The starting design is an antibody Fv that sits against a PRC-barrel domain-containing protein from Bacillota, with loops from both chains reaching the target's strands and loops.

Target sequence, possibly one domain of the protein: MRLCELQEKEVINVCNCKCLGNVIDLEFDEKTGCIQALIVPGPCKLFGMFGHEFEFCIPWKCIVRIGPDIILVEIKEEDCRRKL

Starting design: VH: QVQLVQSGAEVKKPGASVKVSCKASGYTFTYRPLNWVRQAPGQGLEWMGWIITTADYTNYAQKVQGRVTMTADTSTSTAYMDLRSLRSDDTAVYYCARAKKKDQFGSLAVWGQGTTVTVSS VL: DIVMTQTPLSLSVTPGQPASISCKSSQSLVDSDGVSYLYWYLQKPGQPPQLLIYKGSNLFSGVPDRFSGSGSGTDFTLKISRVEAEDVGIYYCMQWLSRPATFGQGTKVEIK

This is the structural model for those sequences.
């Protein structure tokens, strides 16, 4: 699978059936080359006038399934927020 | 156009099981959540759970956890809801429902016609 | 579970007059994205529910613009600017901020 194919997929939290958006970036361990997390953008600030207040950093281990169009994750959203 | 067609009405005795089918047409029966919602006579709507058919992943409401199994057969584009150990308060119309667009999964825009299940002694 | 409370439970309306239905949740339905995860459905006699409003105030495709949704947090309102005969049925609000999805008890709208 190529990165561009991964980025086309929607991330869905199975806990609440909520679409979190698309993957925009990855974190990986540069020593091992292993992917550590998916980065998904948080909502835009103040009526969409400013960038993002936070992003979701979703650990790779929280991925339940990678399907053709979607990525299923099992997360508590508050635990995955990273303030920008 | 997306349609959901359900199996016909059922009459059951307490302690029995019922299996309701929901056949999809007009879209690929794959990675979109399919929800089950029921409505007891004269009462409101109650969410029972959902399945993502191609992921074989299910999520059940606590009230029915342990008595319900949701499955799917992608070759026939058909989902199933199996409710066991029926009680009289399981008498209801059972609906399958899903979103119409990919970014609106919680927006239940497409509904089956409903399946009446009557549990009586 | 999030409890959804609708008022009134029954509403009798003269054709062409406005109608308003209130829905209150036991906790805020606003998520971290600033969106209220509140939905409105109409169930006409003998039919399955149909979606009217999604995510608080967004009119679903094909729904007449005489329907509108407003509110945020815990207090939400569905308005019908001019009730028509085809609007008869039971109106439900639903939350899907968190599992399980929960519905209000319904508001029956009739033409008098």
């Amino acid at each position: 699978m190529r990165l561009c194919e991964l980025q086309e997929k929607e991330v869905i939290n199975v806990c609440n059936c909520k679409c979190l958006g698309n993957v925009i970036d990855l974190e990986f361990d540069e020593k091992t080359g292993c992917i550590q997390a998916l980065i998904v953008p948080g909502p835009c600030k103040l009526f969409g006038m400013f960038g993002h207040e936070f992003e979701f950093c979703i650990p790779w281990k929280c991925i339940v399934r990678i399907g053709p169009d979607i990525i299923l994750v099992e997360i508590k959203e508050e635990d995955c927020r990273r303030k920008l | 156009q997306v349609q959901l067609v359900q199996s016909g009405a059922e009459v059951k005795k307490p302690g029995a099981s019922v299996k309701v089918s929901c056949k999809a047409s007009g879209y690929t029966f794959t990675y979109r959540p399919l929800n089950w919602v029921r409505q007891a006579p004269g009462q409101g709507l109650e969410w029972m759970g959902w399945i993502i058919t191609t992921a074989d992943y299910t999520n059940y409401a606590q009230k029915v956890q342990g008595r319900v199994t949701m499955t799917a057969d992608t070759s026939t584009s058909t989902a199933y809801m199996d409710l066991r150990s029926l009680r009289s308060d399981d008498t209801a119309v059972y609906y399958c429902a899903r979103a119409k667009k990919k970014d609106q999964f919680g927006s239940l825009a497409v509904w089956g016609q409903g399946t009446t299940v009557t549990v009586s002694s | 579970d999030i409890v959804m409370t609708q008022t009134p439970l029954s509403l009798s309306v003269t054709p062409g007059q406005p109608a308003s239905i209130s829905c209150k949740s036991s906790q805020s339905l606003v998520d971290s994205d600033g969106v209220s995860y509140l939905y409105w459905y109409l169930q006409k006699p003998g039919q399955p529910p149909q979606l009217l409003i999604y995510k608080g105030s967004n009119l679903f495709s094909g729904v007449p613009d005489r329907f509108s949704g407003s509110g945020s947090g815990t207090d939400f309102t569905l308005k019908i600017s001019r009730v028509e005969a085809e609007d008869v049925g039971i109106y439900y609000c639903m939350q899907w901020l968190s599992r399980p999805a929960t519905f209000g008890q319904g508001t029956k709208v009739e033409i008098k």

All structures here are computed, and every effect on binding is a prediction that no experiment has checked. Binder residues carry H: (heavy) or L: (light) and are numbered sequentially along each chain; target residues have no prefix.

In CDR-H2, H:Trp50, H:Ile52 and H:Tyr57 cover a hydrophobic patch that includes Val14, Val64, Ile70 and Leu72. H:Phe105 in CDR-H3 rests on Ile12 and Cys17, and H:Tyr31 in CDR-H1 on Asp69 and Ile70. Salt bridges join H:Arg32 to Glu10, and L:Asp31 in CDR-L1 to Lys18.

The first step combines H:p.Ile52Phe, L:p.Tyr37Met and L:p.Ser98Asn, and is computed to be favorable. The phenylalanine keeps Ile70 and Leu72 and also reaches Ile12, plausibly filling the patch better. L:Met37 gives up contact with Lys18, while L:Asn98 in CDR-L3 only grazes Cys15. All three mutations carry forward, their separate effects unknown.

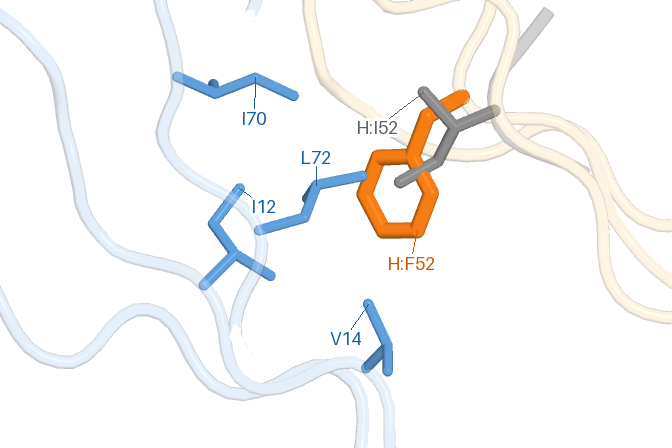
H:p.Ile52Phe near Ile12, Ile70 and Leu72, with the old side chain gray, the new one orange and target residues blue. Throughout, dashed lines are the polar contacts of just the one model drawn; the description keeps to bonds found in a majority of the models.

Next, H:p.Phe52Leu, L:p.Asn98Asp and L:p.Arg99Asn are together computed to be unfavorable. Leucine falls short of Ile12, and L:Asn99 trades a salt bridge with Glu74 for hydrogen bonds to the Val14 and Cys15 backbone. L:Asp98 makes only faint contact. The best design so far stands.

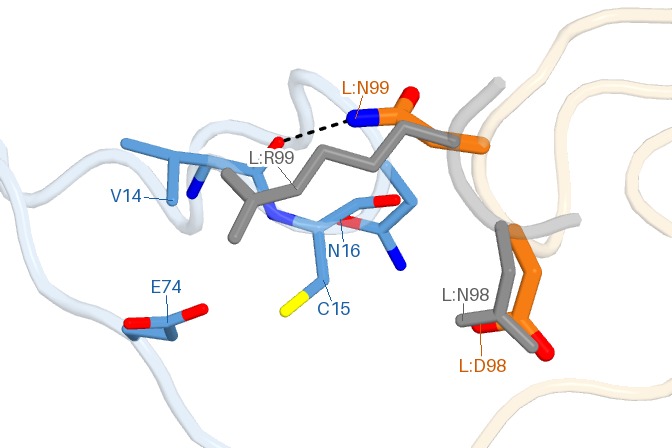
L:p.Arg99Asn and L:p.Asn98Asp beside Val14, Cys15, Asn16 and Glu74.

Combining H:p.Lys102Arg, H:p.Phe105Gln and L:p.Arg99Asn is computed to be favorable, and all three are kept. Arginine preserves a salt bridge to Glu10, glutamine lies against Cys17 and Lys18, and asparagine bonds to the Val14 backbone. Elsewhere, H:Phe52 gains Cys17 and H:Thr54 hydrogen-bonds to Asp69. L:p.Arg99Asn has now appeared in both a loss and a gain, so its own worth is unclear.

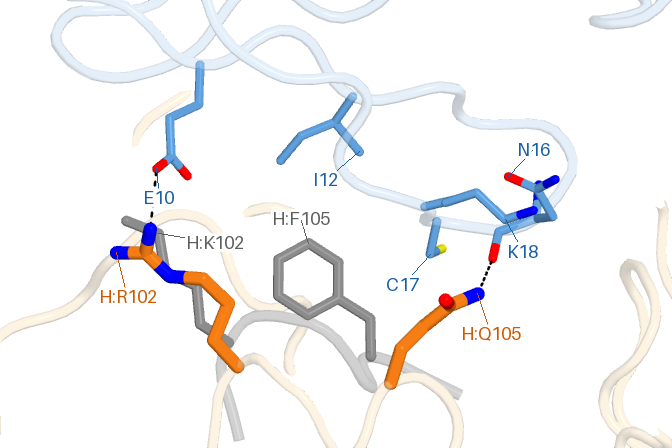
H:p.Phe105Gln and H:p.Lys102Arg with Glu10, Ile12, Cys17 and Lys18.

A step with H:p.Phe52Ile, H:p.Gln105Leu and L:p.Asp33Ser is computed to be unfavorable. Of the ring's four partners, isoleucine retains only Leu72, and serine cannot replace the aspartate's salt bridges to Lys18 and Arg81. New contacts from H:Leu105 to Ile12 and Cys19 apparently do not compensate.

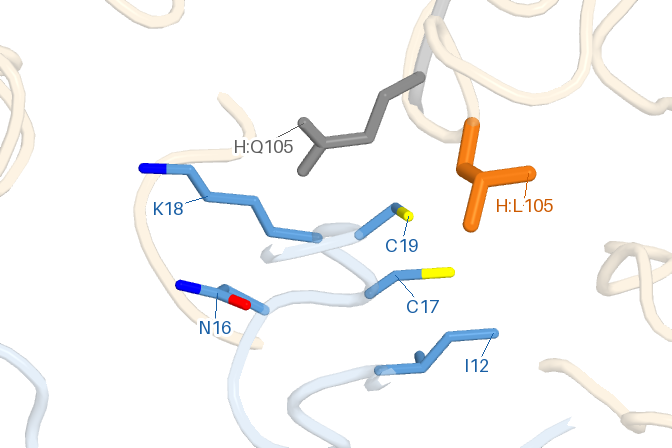
H:p.Gln105Leu among Ile12, Cys17, Lys18 and Cys19.

The mutations H:p.Trp50Phe, H:p.Gln105Thr and L:p.Ser32Asn are computed to be roughly neutral as a group, and are not adopted. The smaller heavy-chain residues both hold Cys17 but release Val14 and Lys18, respectively. L:Asn32 exchanges a hydrogen bond to Glu77 for bonds to Glu78 and Arg81, so gains and losses may cancel.

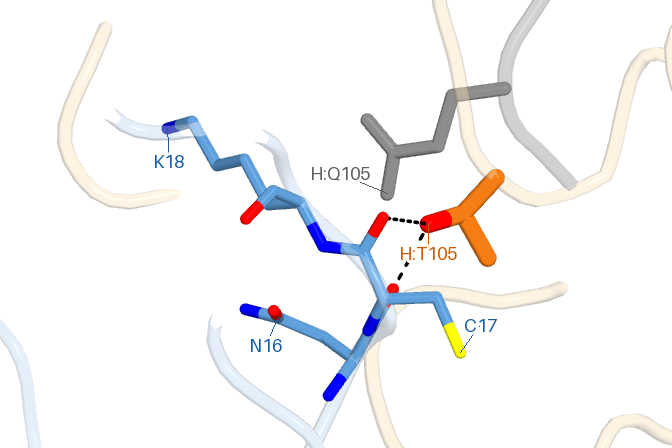
H:p.Gln105Thr next to Asn16, Cys17 and Lys18.

With H:p.Tyr31Asp, H:p.Thr54Asn and L:p.Asp33Gly, the change is computed to be unfavorable. H:Asp31 loses the tyrosine's contacts with Glu10, Ile12 and Ile70 and sits against Asp69, where like charges probably repel. H:Asn54 drops the hydrogen bond to Asp69, and glycine removes both salt bridges made by L:Asp33.

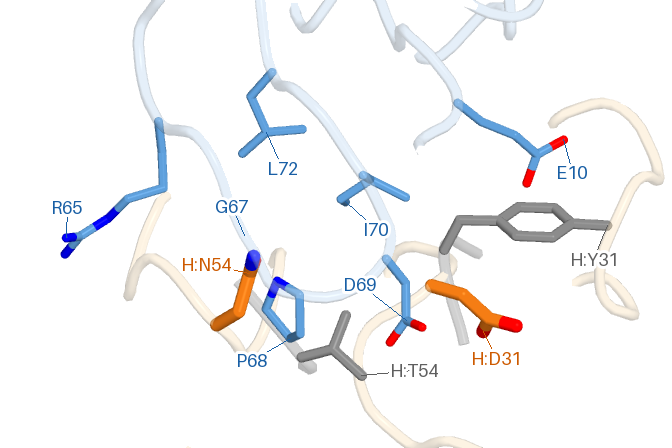
H:p.Tyr31Asp and H:p.Thr54Asn around Glu10, Pro68, Asp69 and Ile70.

On its own, H:p.Pro33Ile in CDR-H1 is computed to be unfavorable. Proline only brushes Cys17, whereas isoleucine presses on both Ile12 and Cys17. However, the binder shifts and H:Phe52 loses those same two residues, suggesting that the added bulk competes with a well-placed neighbor.

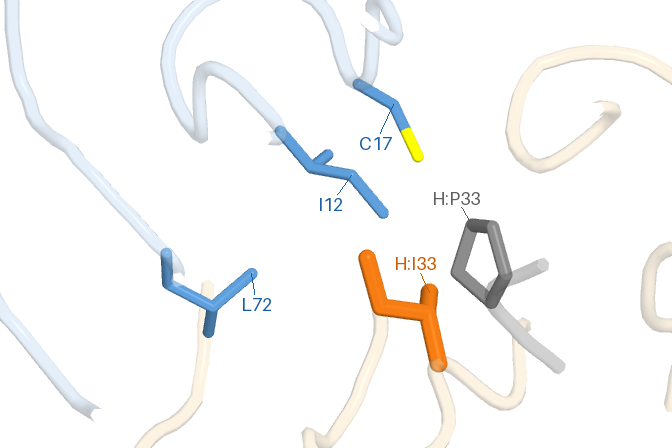
H:p.Pro33Ile with Ile12, Cys17 and Leu72.

Another single mutation, H:p.Tyr57Met, is computed to be unfavorable. Methionine still meets Val14, Val64 and Leu72 but misses Arg65. A flexible chain probably covers this surface less well than a flat, rigid ring.

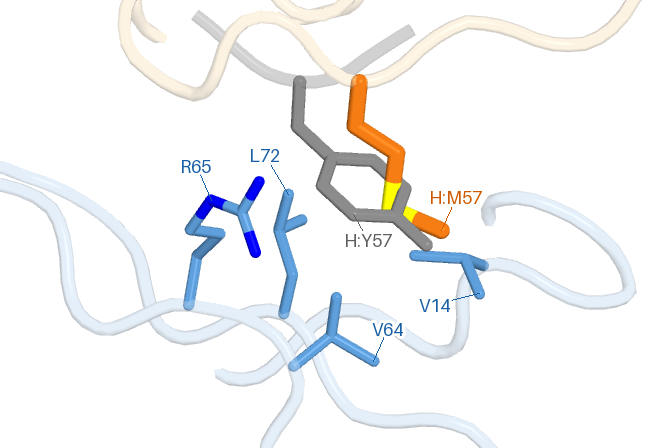
H:p.Tyr57Met facing Val14, Val64, Arg65 and Leu72.

Together, H:p.Arg32Tyr, H:p.Phe52Leu and H:p.Gln105Leu are computed to be unfavorable. Neither residue at H:32 has a lasting contact in this comparison. H:Leu52 lets go of Ile12 and Cys17, and although H:Leu105 touches both, the links from H:Thr54 to Asp69 and from L:Asp33 to Arg81 also disappear.

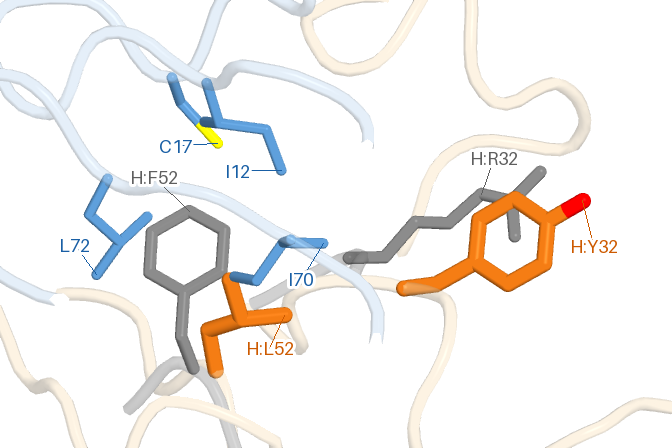
H:p.Phe52Leu and H:p.Arg32Tyr with Ile12, Cys17, Ile70 and Leu72.

The set H:p.Tyr31Gly, H:p.Phe52Leu and H:p.Arg102Asp is computed to be strongly unfavorable. Glycine leaves almost none of the tyrosine's packing, and leucine loses Cys17. Aspartate breaks the salt bridge to Glu10, and its negative charge is likely a poor match for that acidic region.

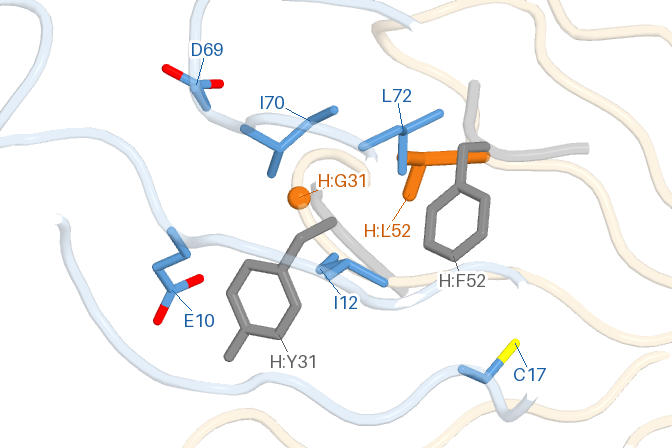
H:p.Phe52Leu and H:p.Tyr31Gly near Glu10, Ile12, Cys17 and Ile70.

Introducing H:p.Phe52Ile, H:p.Arg102Lys and H:p.Gln105Leu is computed to be strongly unfavorable too. Lysine maintains the Glu10 salt bridge and leucine meets Ile12 and Cys17, but H:Ile52 again holds only Leu72, and H:Thr54 loses Asp69. Thinner CDR-H2 packing may contribute, though the contacts do not fully explain so large a drop.

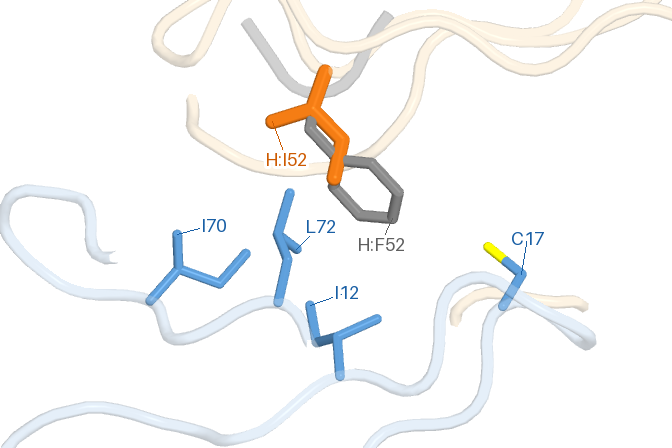
H:p.Phe52Ile beside Ile12, Cys17, Ile70 and Leu72.

When H:p.Tyr31Phe, L:p.Ser32Trp and L:p.Asn98Leu arrive together, the result is computed to be strongly unfavorable. Tryptophan keeps a hydrogen bond to Glu77 and adds Leu20, Pro43, Phe54 and Phe56, while L:Leu98 remains peripheral. The cost may lie elsewhere: H:Phe31 touches only Asp69, L:Asp33 loses Arg81, and L:Asp31 ends up near the like-charged Glu77.

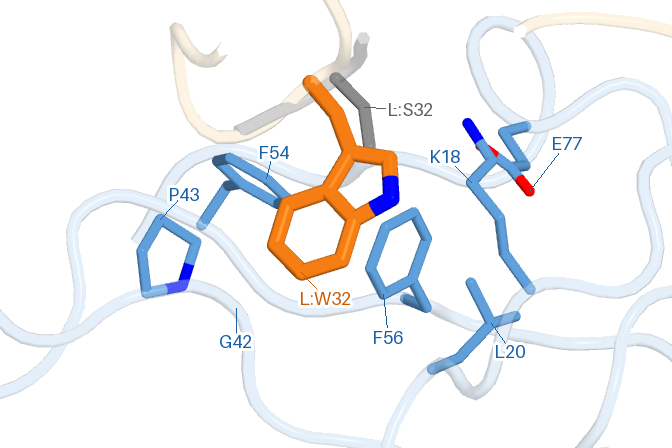
L:p.Ser32Trp near Leu20, Pro43, Phe54, Phe56 and Glu77, with the old binder laid onto the new pose.

The combination of H:p.Trp50Gln, H:p.Thr54Val and H:p.Arg102Gly is computed to be strongly unfavorable. Glutamine loses Val14 and scarcely reaches Cys17, and glycine cannot pair with Glu10. Valine finds Ile70 and Leu72 but lacks threonine's hydroxyl, and the bond to Asp69 goes. The binder also moves, taking H:Phe52 off Ile12 and Ile70.

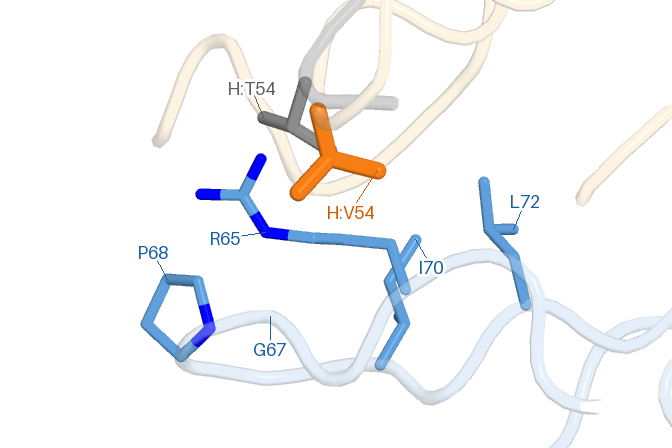
H:p.Thr54Val near Arg65, Pro68, Ile70 and Leu72, with the old binder superimposed on the new pose.

Taken alone, H:p.Tyr57Thr is computed to be unfavorable. The short side chain keeps Leu72 but loses Val14, Val64 and Arg65, and neighboring H:Asp56 loses its backbone hydrogen bond to Arg65. As with methionine, the ring's breadth seems to be what is missing.

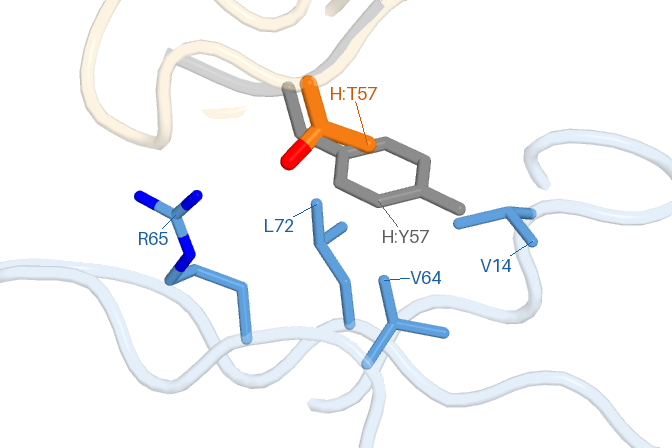
H:p.Tyr57Thr opposite Val14, Val64, Arg65 and Leu72.

The single mutation H:p.Tyr31Arg is computed to be favorable and joins the best design so far. Arginine gives up Ile12 but still lies along Glu10 and Ile70, adds a salt bridge to Glu10, and hydrogen-bonds to the backbones of Glu8 and Asp69. H:Arg32 also regains Glu10. A long, positive side chain appears to suit this acidic edge.

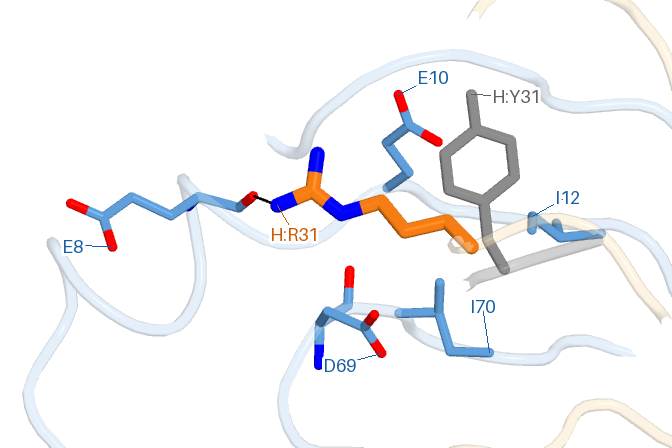
H:p.Tyr31Arg among Glu8, Glu10, Asp69 and Ile70.

Adding H:p.Arg32Leu, L:p.Asp31Trp and L:p.Asn98Met is computed to be unfavorable. The first two remove salt bridges to Glu10 and Lys18, while methionine only skims Cys15 and Asn16. Tryptophan's contacts with Lys18, Leu20 and Glu77 seem not to repay the loss, even with added salt bridges from H:Arg31 to Asp69 and H:Arg102 to Glu10.

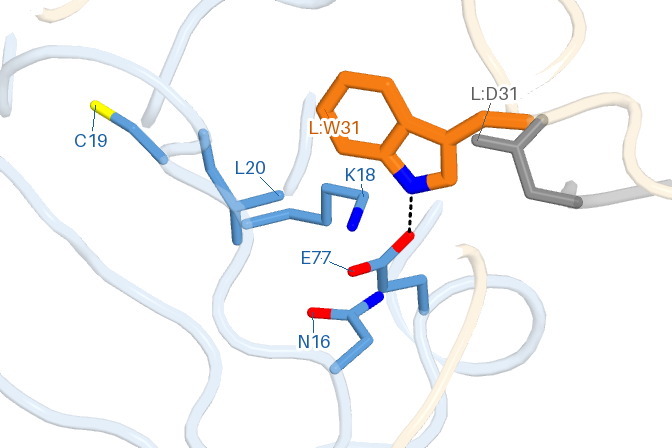
L:p.Asp31Trp beside Lys18, Leu20 and Glu77.

The best design overall carries H:p.Tyr31Arg, H:p.Ile52Phe, H:p.Lys102Arg, H:p.Phe105Gln, L:p.Tyr37Met, L:p.Ser98Asn and L:p.Arg99Asn. It is computed to be far more favorable than the start, with moderate confidence in its modeled interface.

Final design: VH: QVQLVQSGAEVKKPGASVKVSCKASGYTFTRRPLNWVRQAPGQGLEWMGWIFTTADYTNYAQKVQGRVTMTADTSTSTAYMDLRSLRSDDTAVYYCARAKKRDQQGSLAVWGQGTTVTVSS VL: DIVMTQTPLSLSVTPGQPASISCKSSQSLVDSDGVSMLYWYLQKPGQPPQLLIYKGSNLFSGVPDRFSGSGSGTDFTLKISRVEAEDVGIYYCMQWLNNPATFGQGTKVEIK

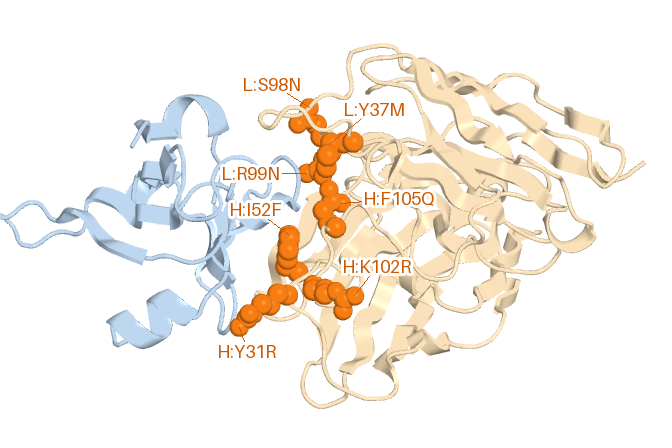
The final complex, with the target pale blue, the binder pale orange and side chains that differ from the start as orange spheres.

Against this target, the predictions favor aromatic rings over the hydrophobic patch: H:Phe52 across Ile12, Cys17, Ile70 and Leu72, and H:Tyr57 across Val14, Val64, Arg65 and Leu72, with H:Trp50 alongside. Around them, they favor complementary charges, with H:Arg31 and H:Arg32 facing Glu10, L:Asp31 facing Lys18, and L:Asp33 bridging Lys18 and Arg81. Small polar residues at H:54, L:32 and L:99 supply hydrogen bonds.

Single mutations support H:Arg31, H:Pro33 and H:Tyr57 directly; the other preferences are inferred from grouped changes. The predictions argue against replacing the rings at H:52 or H:57 with nonaromatic side chains, crowding H:33, putting acid or glycine at H:31 or H:102, and trading the light chain's salt bridges for bulk.